# Mutations at the interface of an antibody Fv and a bacterial CheY

A phenylalanine on a β-strand distinguished the modelled binding site, where it met both chains of the starting antibody Fv. The target was the bacterial response receiver CheY associated with MCPs of classes 40H and 40+24H.

Target sequence: MDVRVMLVDDEAMVRAAVEDMFRVKGGAITTAAGGEDCLAQLEAGFRGVILMDVMMPRMNGWATIREIVRRGLYEGNIIIMLTGIGEPDSQMEGLQEYVSDFLAKPIDPRQLYEAVQHYRLLLAEEAAPHV

Starting design: VH: QVQLVQSGAEVKKPGSSVKVSCKASGYTRRFDEIHWVRQAPGQGLEWIGYIVPRNGRTEYNQKFKDKATITADESTNTAYMELSSLRSEDTAVYYCARGPAYFDYWGQGTLVTVSS VL: DIQMTQSPSTLSASVGDRVTITCSASSSVSFVHWYQQKPGKAPKLLIYTTSKLQSGVPARFSGSGSGTEFTLTISSLQPDDFATYYCHQYSPSSTTFGQGTKVEVK

In silico complex, binder last:
């Protein structure tokens, strides 16, 4: 079963660029325009690798993770934070256990794709039937 | 609070093998990694590889692919590293450390001495 | 594999000095992490994701950089800061340390 990927980023150009990168590699990615959109898609049944931008209006990436946890939507997902140098992490307190990795912005397409494929494999292996 | 406790020092003869353990407590993240890092006397840190105890997945530094075997027992929260065909240059302190991303917790180190 | 090269290898300094250690990667990396190690002890995380202080680390430590060049700075060296410092890069497939920088009493 192919593990899905969601990019949560408020910038349409970033979402389009990452969609193009995955399409060239023969993969598919879903996008969310912000934290509220991310939550709606999780409530609709999305589970997979979540690339979470930190700086988003109204509901930033850390606030989004807090809501994911509060609503019981975390199980079945892996969260990777997309963060720039110098971005605040003061709201990260108590959320470290829900974040598996960090990737730097600006996004390097090769590093992003390699990280995503690694975490897709981990989720696929956890979901596998008894061996 | 995560704590990593390693097995005690070992003295081994060339050609033998050794198995070092790393017991974790306070383990909280779903896909934590247990990394192995060596430090030869007077030298820097050198990465050996890691295991994800939850599913047994491993990655190795190519230099150590034929030297080290990393395993885990999830029921006891213990990771293991076995070093085979020991030689004097394998004399080092071996650390375990928790990932991914950065190593926020380290074991106390296990000295392995290989001498005839 | 990405090589991490620290400069200087050894640094002689006095209490109160500003100390700067550099770490150069052979190709671009997302982040660098910094560790302090004292003789006979395991390394201790100081700075993660290039610039963020680990809990309990004094504010005199700071980190910066991007791409291939990164720095660790101690703004005013204290007696407890004489140690060896390592930079570190991580990816899911490989991890590399710099060779270390020993900060010793002048």

All structures and effects on binding were computed predictions, not measurements. Binder residues are marked VH or VL and numbered sequentially along each chain; unmarked residues belong to the target. Each trial modified the incumbent, the best design so far.

## VH Tyr50 to Ser and VH Tyr102 to Glu

Mutating VH Tyr50 to Ser and VH Tyr102 to Glu was predicted to destabilize the complex severely. VH Tyr50 had grazed His118, while VH Tyr102 had rested against Phe102. The variant could not be placed reliably. Replacing an aromatic partner of Phe102 with a carboxylate was a plausible cause, although neither mutation was isolated.

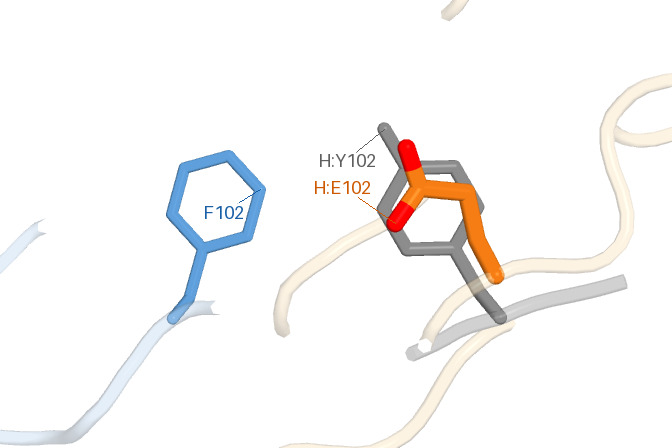
VH Tyr102 to Glu beside Phe102, with the old side chain gray, the new one orange and target residues blue. Each close-up shows one of several predicted models, with close polar atoms joined by dashes; the description keeps to bonds found in a majority of the models.

## VH Val52 to Ile and VL Tyr90 to His

With VH Val52 to Ile and VL Tyr90 to His, the design was predicted to bind better and became the incumbent. Isoleucine packed against Leu122, which valine had scarcely reached. The histidine kept tyrosine's marginal contact with Asp101 but not with Tyr119. Better hydrophobic packing may have outweighed losses elsewhere, including the VH Asn55 hydrogen bond to Glu125, but either mutation could have contributed.

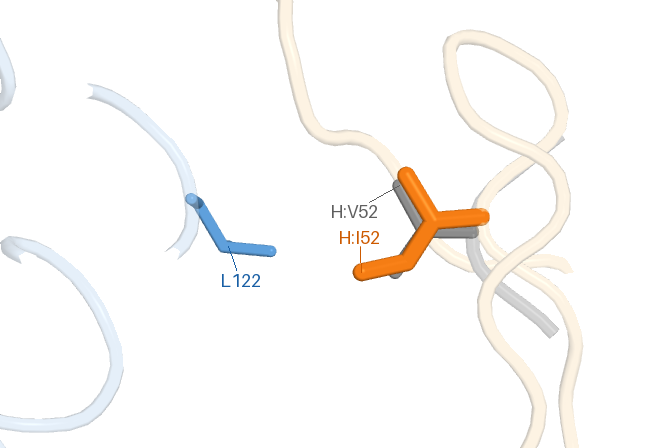
VH Val52 to Ile beside Leu122.

## VL Ser91 to Tyr

VL Ser91 to Tyr was predicted to be deleterious. Serine had brushed Glu114, whereas tyrosine lay against Gln111, and the neighbouring VL Ser93 lost its hydrogen bond to Glu114. The rigid ring may have disturbed the loop.

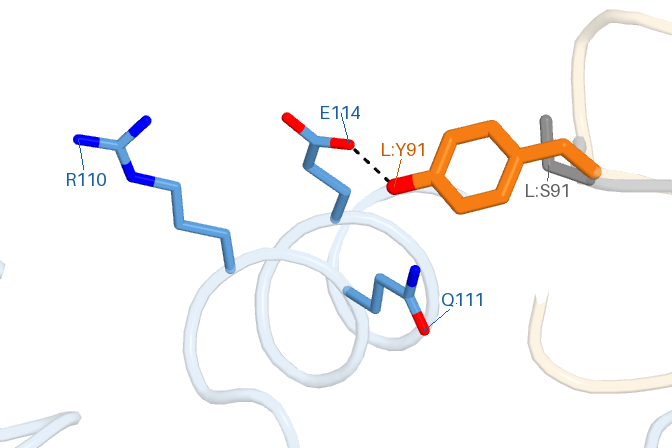
VL Ser91 to Tyr near Arg110, Gln111 and Glu114.

## VH Asn55 to Val

VH Asn55 to Val was predicted to stabilize the complex and was carried forward. Asparagine had by then made only glancing contact with Leu122 and Glu125; valine packed against Glu125 and Glu126. Glutamate has nonpolar methylene groups behind its charge, and these probably suited a small hydrophobic side chain better than an amide that had lost its hydrogen bond.

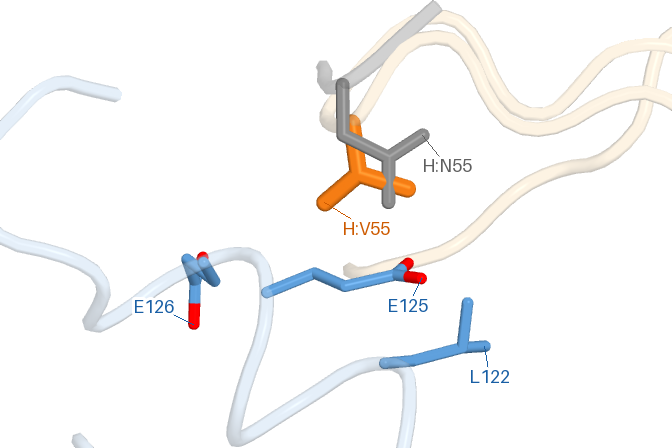
VH Asn55 to Val with Leu122, Glu125 and Glu126.

## VH Tyr102 to Phe

The mutation VH Tyr102 to Phe was predicted to be neutral, and the incumbent stood. Either ring lay against the target's Phe102, suggesting that the hydroxyl contributed little.

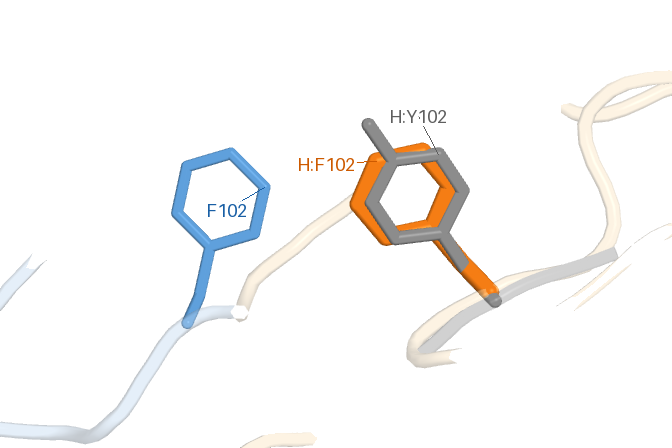
VH Tyr102 to Phe beside the target's Phe102.

## VL Ser51 to Asp and VL His90 to Tyr

Combining VL Ser51 to Asp with the reversion VL His90 to Tyr left predicted binding about unchanged, and neither was kept. Aspartate packed against Ile85 and hydrogen-bonded to the Gly86 backbone, residues that serine had only skimmed. Losses elsewhere, including the VH Arg30 salt bridge to Glu75, may have offset this gain. Neither side chain at VL position 90 engaged the target steadily.

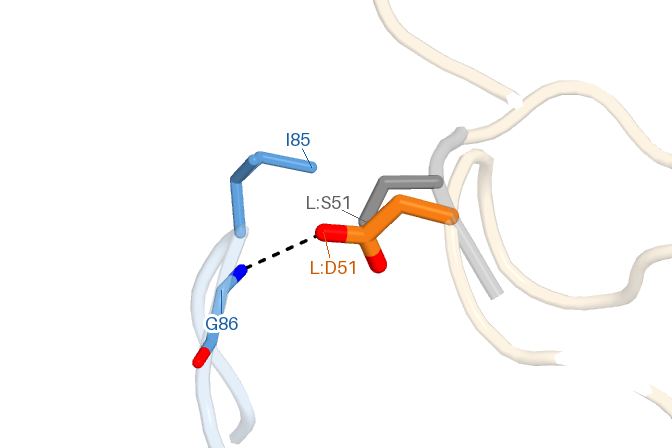
VL Ser51 to Asp beside Ile85 and Gly86.

## VH Ile52 to Phe and VL Ser93 to Asp

The variant carrying VH Ile52 to Phe and VL Ser93 to Asp was predicted to bind far worse. Phenylalanine still met Leu122, but aspartate lost serine's slight contact with Glu114, and VL Pro92 no longer packed there. Repulsion from Glu114 and excess bulk at Leu122 were both possible explanations.

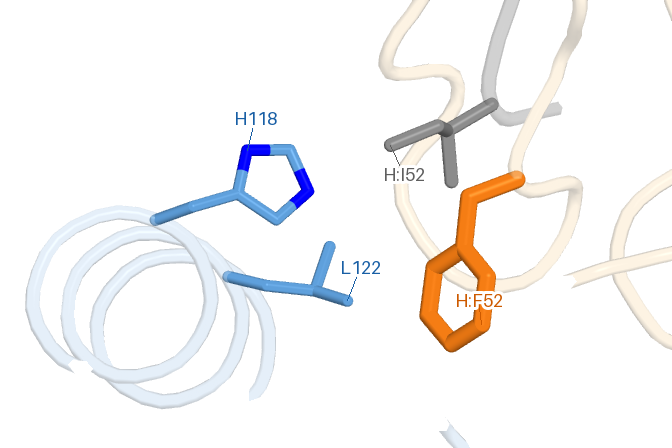
VH Ile52 to Phe near His118 and Leu122.

## VH Val55 to Ala and VL Phe31 to Tyr

Together, VH Val55 to Ala and VL Phe31 to Tyr were predicted to destabilize the complex. Alanine gave up valine's packing against Glu125 and Glu126. Tyrosine stayed on the strand from Phe102 to Ala104 and added hydrogen bonds to Thr83 and the nearby backbone. These bonds perhaps failed to repay the lost packing, or the cost of taking a hydroxyl out of water.

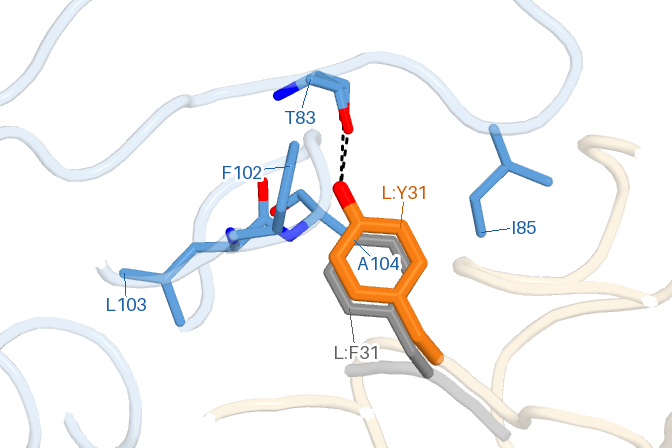
VL Phe31 to Tyr among Thr83, Ile85, Phe102, Leu103 and Ala104.

## VH Tyr27 to Gly and VL Phe31 to Arg

Changing VH Tyr27 to Gly and VL Phe31 to Arg was predicted to be deleterious. Glycine removed the ring that had rested on Glu97. Arginine formed a salt bridge with Asp101 and a hydrogen bond to the Phe102 backbone, but surrendered phenylalanine's packing across Thr83 and the strand. The new polar contacts apparently could not compensate for the missing rings.

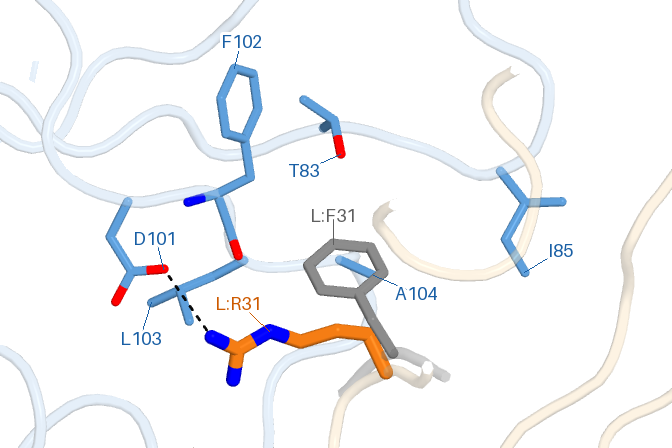
VL Phe31 to Arg near Thr83, Ile85 and Asp101 through Ala104.

## VL Ser91 to Arg

A neutral effect was predicted for VL Ser91 to Arg, which was not retained. Like tyrosine earlier, arginine traded a faint contact with Glu114 for packing against Gln111. Its flexibility may have made it easier to accommodate, but reaching Gln111 brought no evident benefit in either trial.

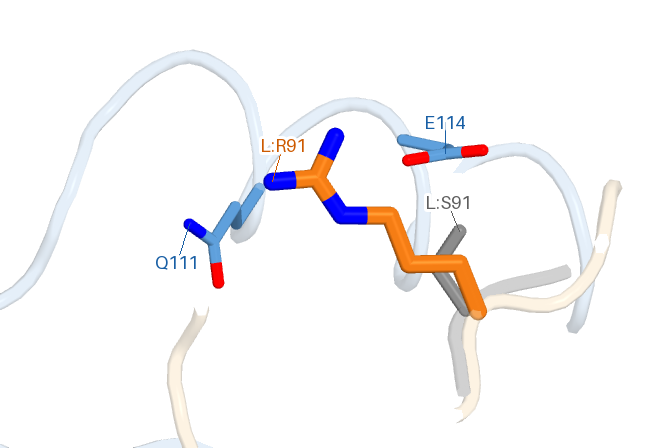
VL Ser91 to Arg with Gln111 and Glu114.

## VH Phe31 to Tyr and VL Ser91 to Tyr

With VH Phe31 to Tyr and VL Ser91 to Tyr, the design was predicted to bind worse. The VH ring remained against Ile78, Leu122, Leu123 and Glu126, adding a hydrogen bond to the last. The VL tyrosine now reached Leu103 and Ala115, while VL Pro92 lost its packing against Glu114. Since that mutation had been unfavorable alone, the VH hydroxyl was not necessarily responsible.

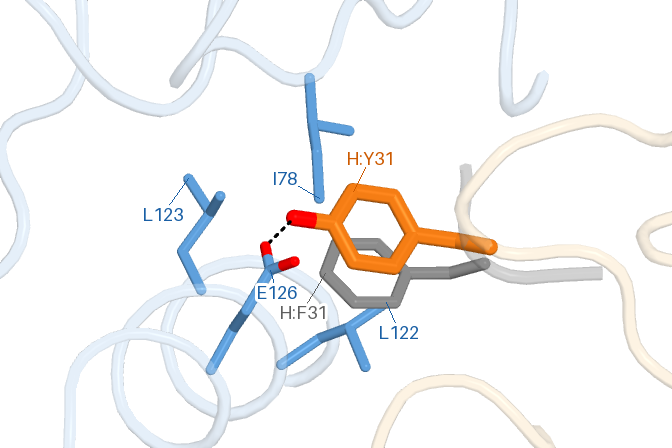
VH Phe31 to Tyr among Ile78, Leu122, Leu123 and Glu126.

## VH Ala101 to Val and VL Tyr48 to His

The pair VH Ala101 to Val and VL Tyr48 to His was predicted to be neutral, leaving the incumbent in place. Valine packed against Asp101, which alanine had only grazed. Histidine lost the framework tyrosine's hydrogen bond to Asp89 and its contact with Met92. Gain and loss may have cancelled, or both may have been small.

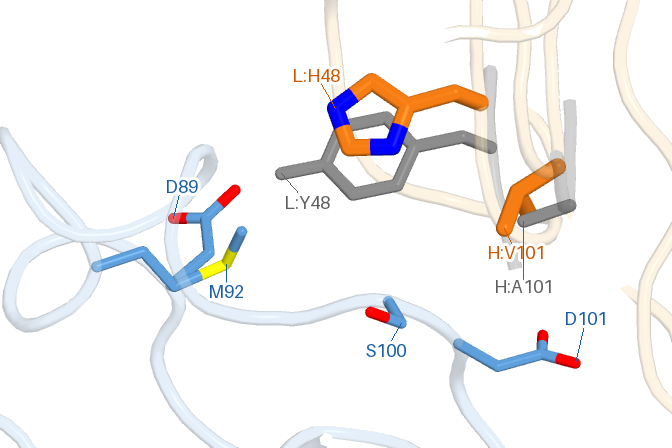
VH Ala101 to Val and VL Tyr48 to His with Asp89, Met92, Ser100 and Asp101.

## VH Arg30 to Lys and VL Phe31 to Asp

Mutating VH Arg30 to Lys and VL Phe31 to Asp was predicted to destabilize the complex. Lysine preserved the salt bridges to Glu75 and Glu126. Aspartate touched Ala104 and hydrogen-bonded to its backbone, but abandoned Thr83, Phe102 and Leu103. The lost ring therefore seemed the likelier cause, though it was not tested separately.

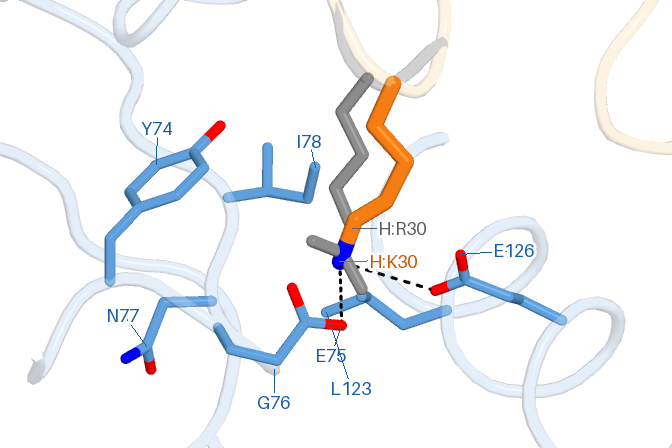
VH Arg30 to Lys amid Tyr74 through Ile78, Leu123 and Glu126.

## VH Arg54 to Asn and VL Ser91 to Lys

Worse binding was predicted for VH Arg54 to Asn with VL Ser91 to Lys. The short, uncharged asparagine hardly reached Glu126, where arginine had both packed and formed a salt bridge. Lysine, like serine, only brushed Glu114, so the broken salt bridge was the more plausible explanation.

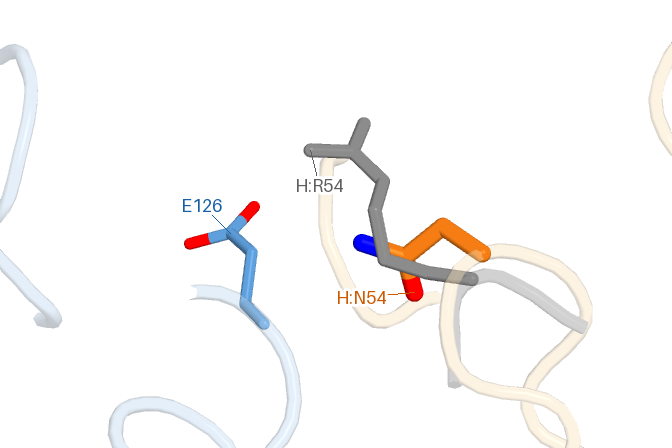
VH Arg54 to Asn beside Glu126.

## VH Arg54 to Tyr and VH Ala101 to Lys

The combination of VH Arg54 to Tyr and VH Ala101 to Lys was predicted to be strongly deleterious. No dependable binding geometry emerged, so new contacts could not explain the result. Tyrosine removed a charge that had paired with Glu126, and lysine may have been too large for alanine's place beside Asp101.

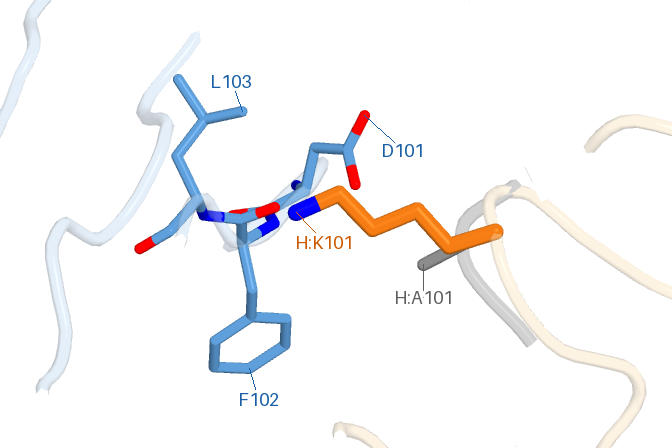
VH Ala101 to Lys, superimposed on the incumbent's pose, near Asp101, Phe102 and Leu103.

## The final design and the preferences of the site

The best design emerged from the fourth trial and carried VH Val52 to Ile, VH Asn55 to Val and VL Tyr90 to His. It was predicted to bind far better than the starting design, with moderate confidence in the modelled interface.

Final design: VH: QVQLVQSGAEVKKPGSSVKVSCKASGYTRRFDEIHWVRQAPGQGLEWIGYIIPRVGRTEYNQKFKDKATITADESTNTAYMELSSLRSEDTAVYYCARGPAYFDYWGQGTLVTVSS VL: DIQMTQSPSTLSASVGDRVTITCSASSSVSFVHWYQQKPGKAPKLLIYTTSKLQSGVPARFSGSGSGTEFTLTISSLQPDDFATYYCHQHSPSSTTFGQGTKVEVK

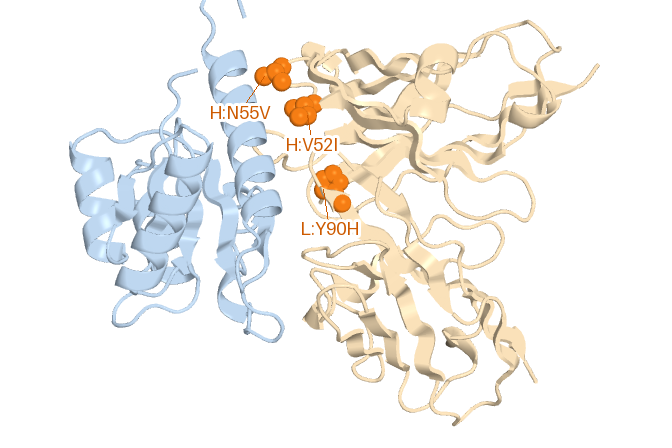
The final complex, with the target pale blue, the binder pale orange and side chains that differ from the start as orange spheres.

Along the target's C-terminal helix, the predictions favored hydrophobic packing bordered by positive charge. This meant an aromatic ring at VH position 31, isoleucine at VH 52 against Leu122, and valine at VH 55, the only mutation predicted to be beneficial in isolation. Basic side chains at VH 30, 54 and 57 complemented the acidic group of Glu75, Glu125 and Glu126. On the strand from Phe102 to Ala104, the predictions favored phenylalanine at VL 31 and either tyrosine or phenylalanine at VH 102.

They disfavored tyrosine at VL 91 and, on the weaker evidence of paired mutations, charged replacements for the strand-facing rings, loss of VH Arg54, phenylalanine at VH 52, alanine at VH 55 and aspartate near Glu114. Variants that gained polar contacts while giving up established packing were not predicted to bind better.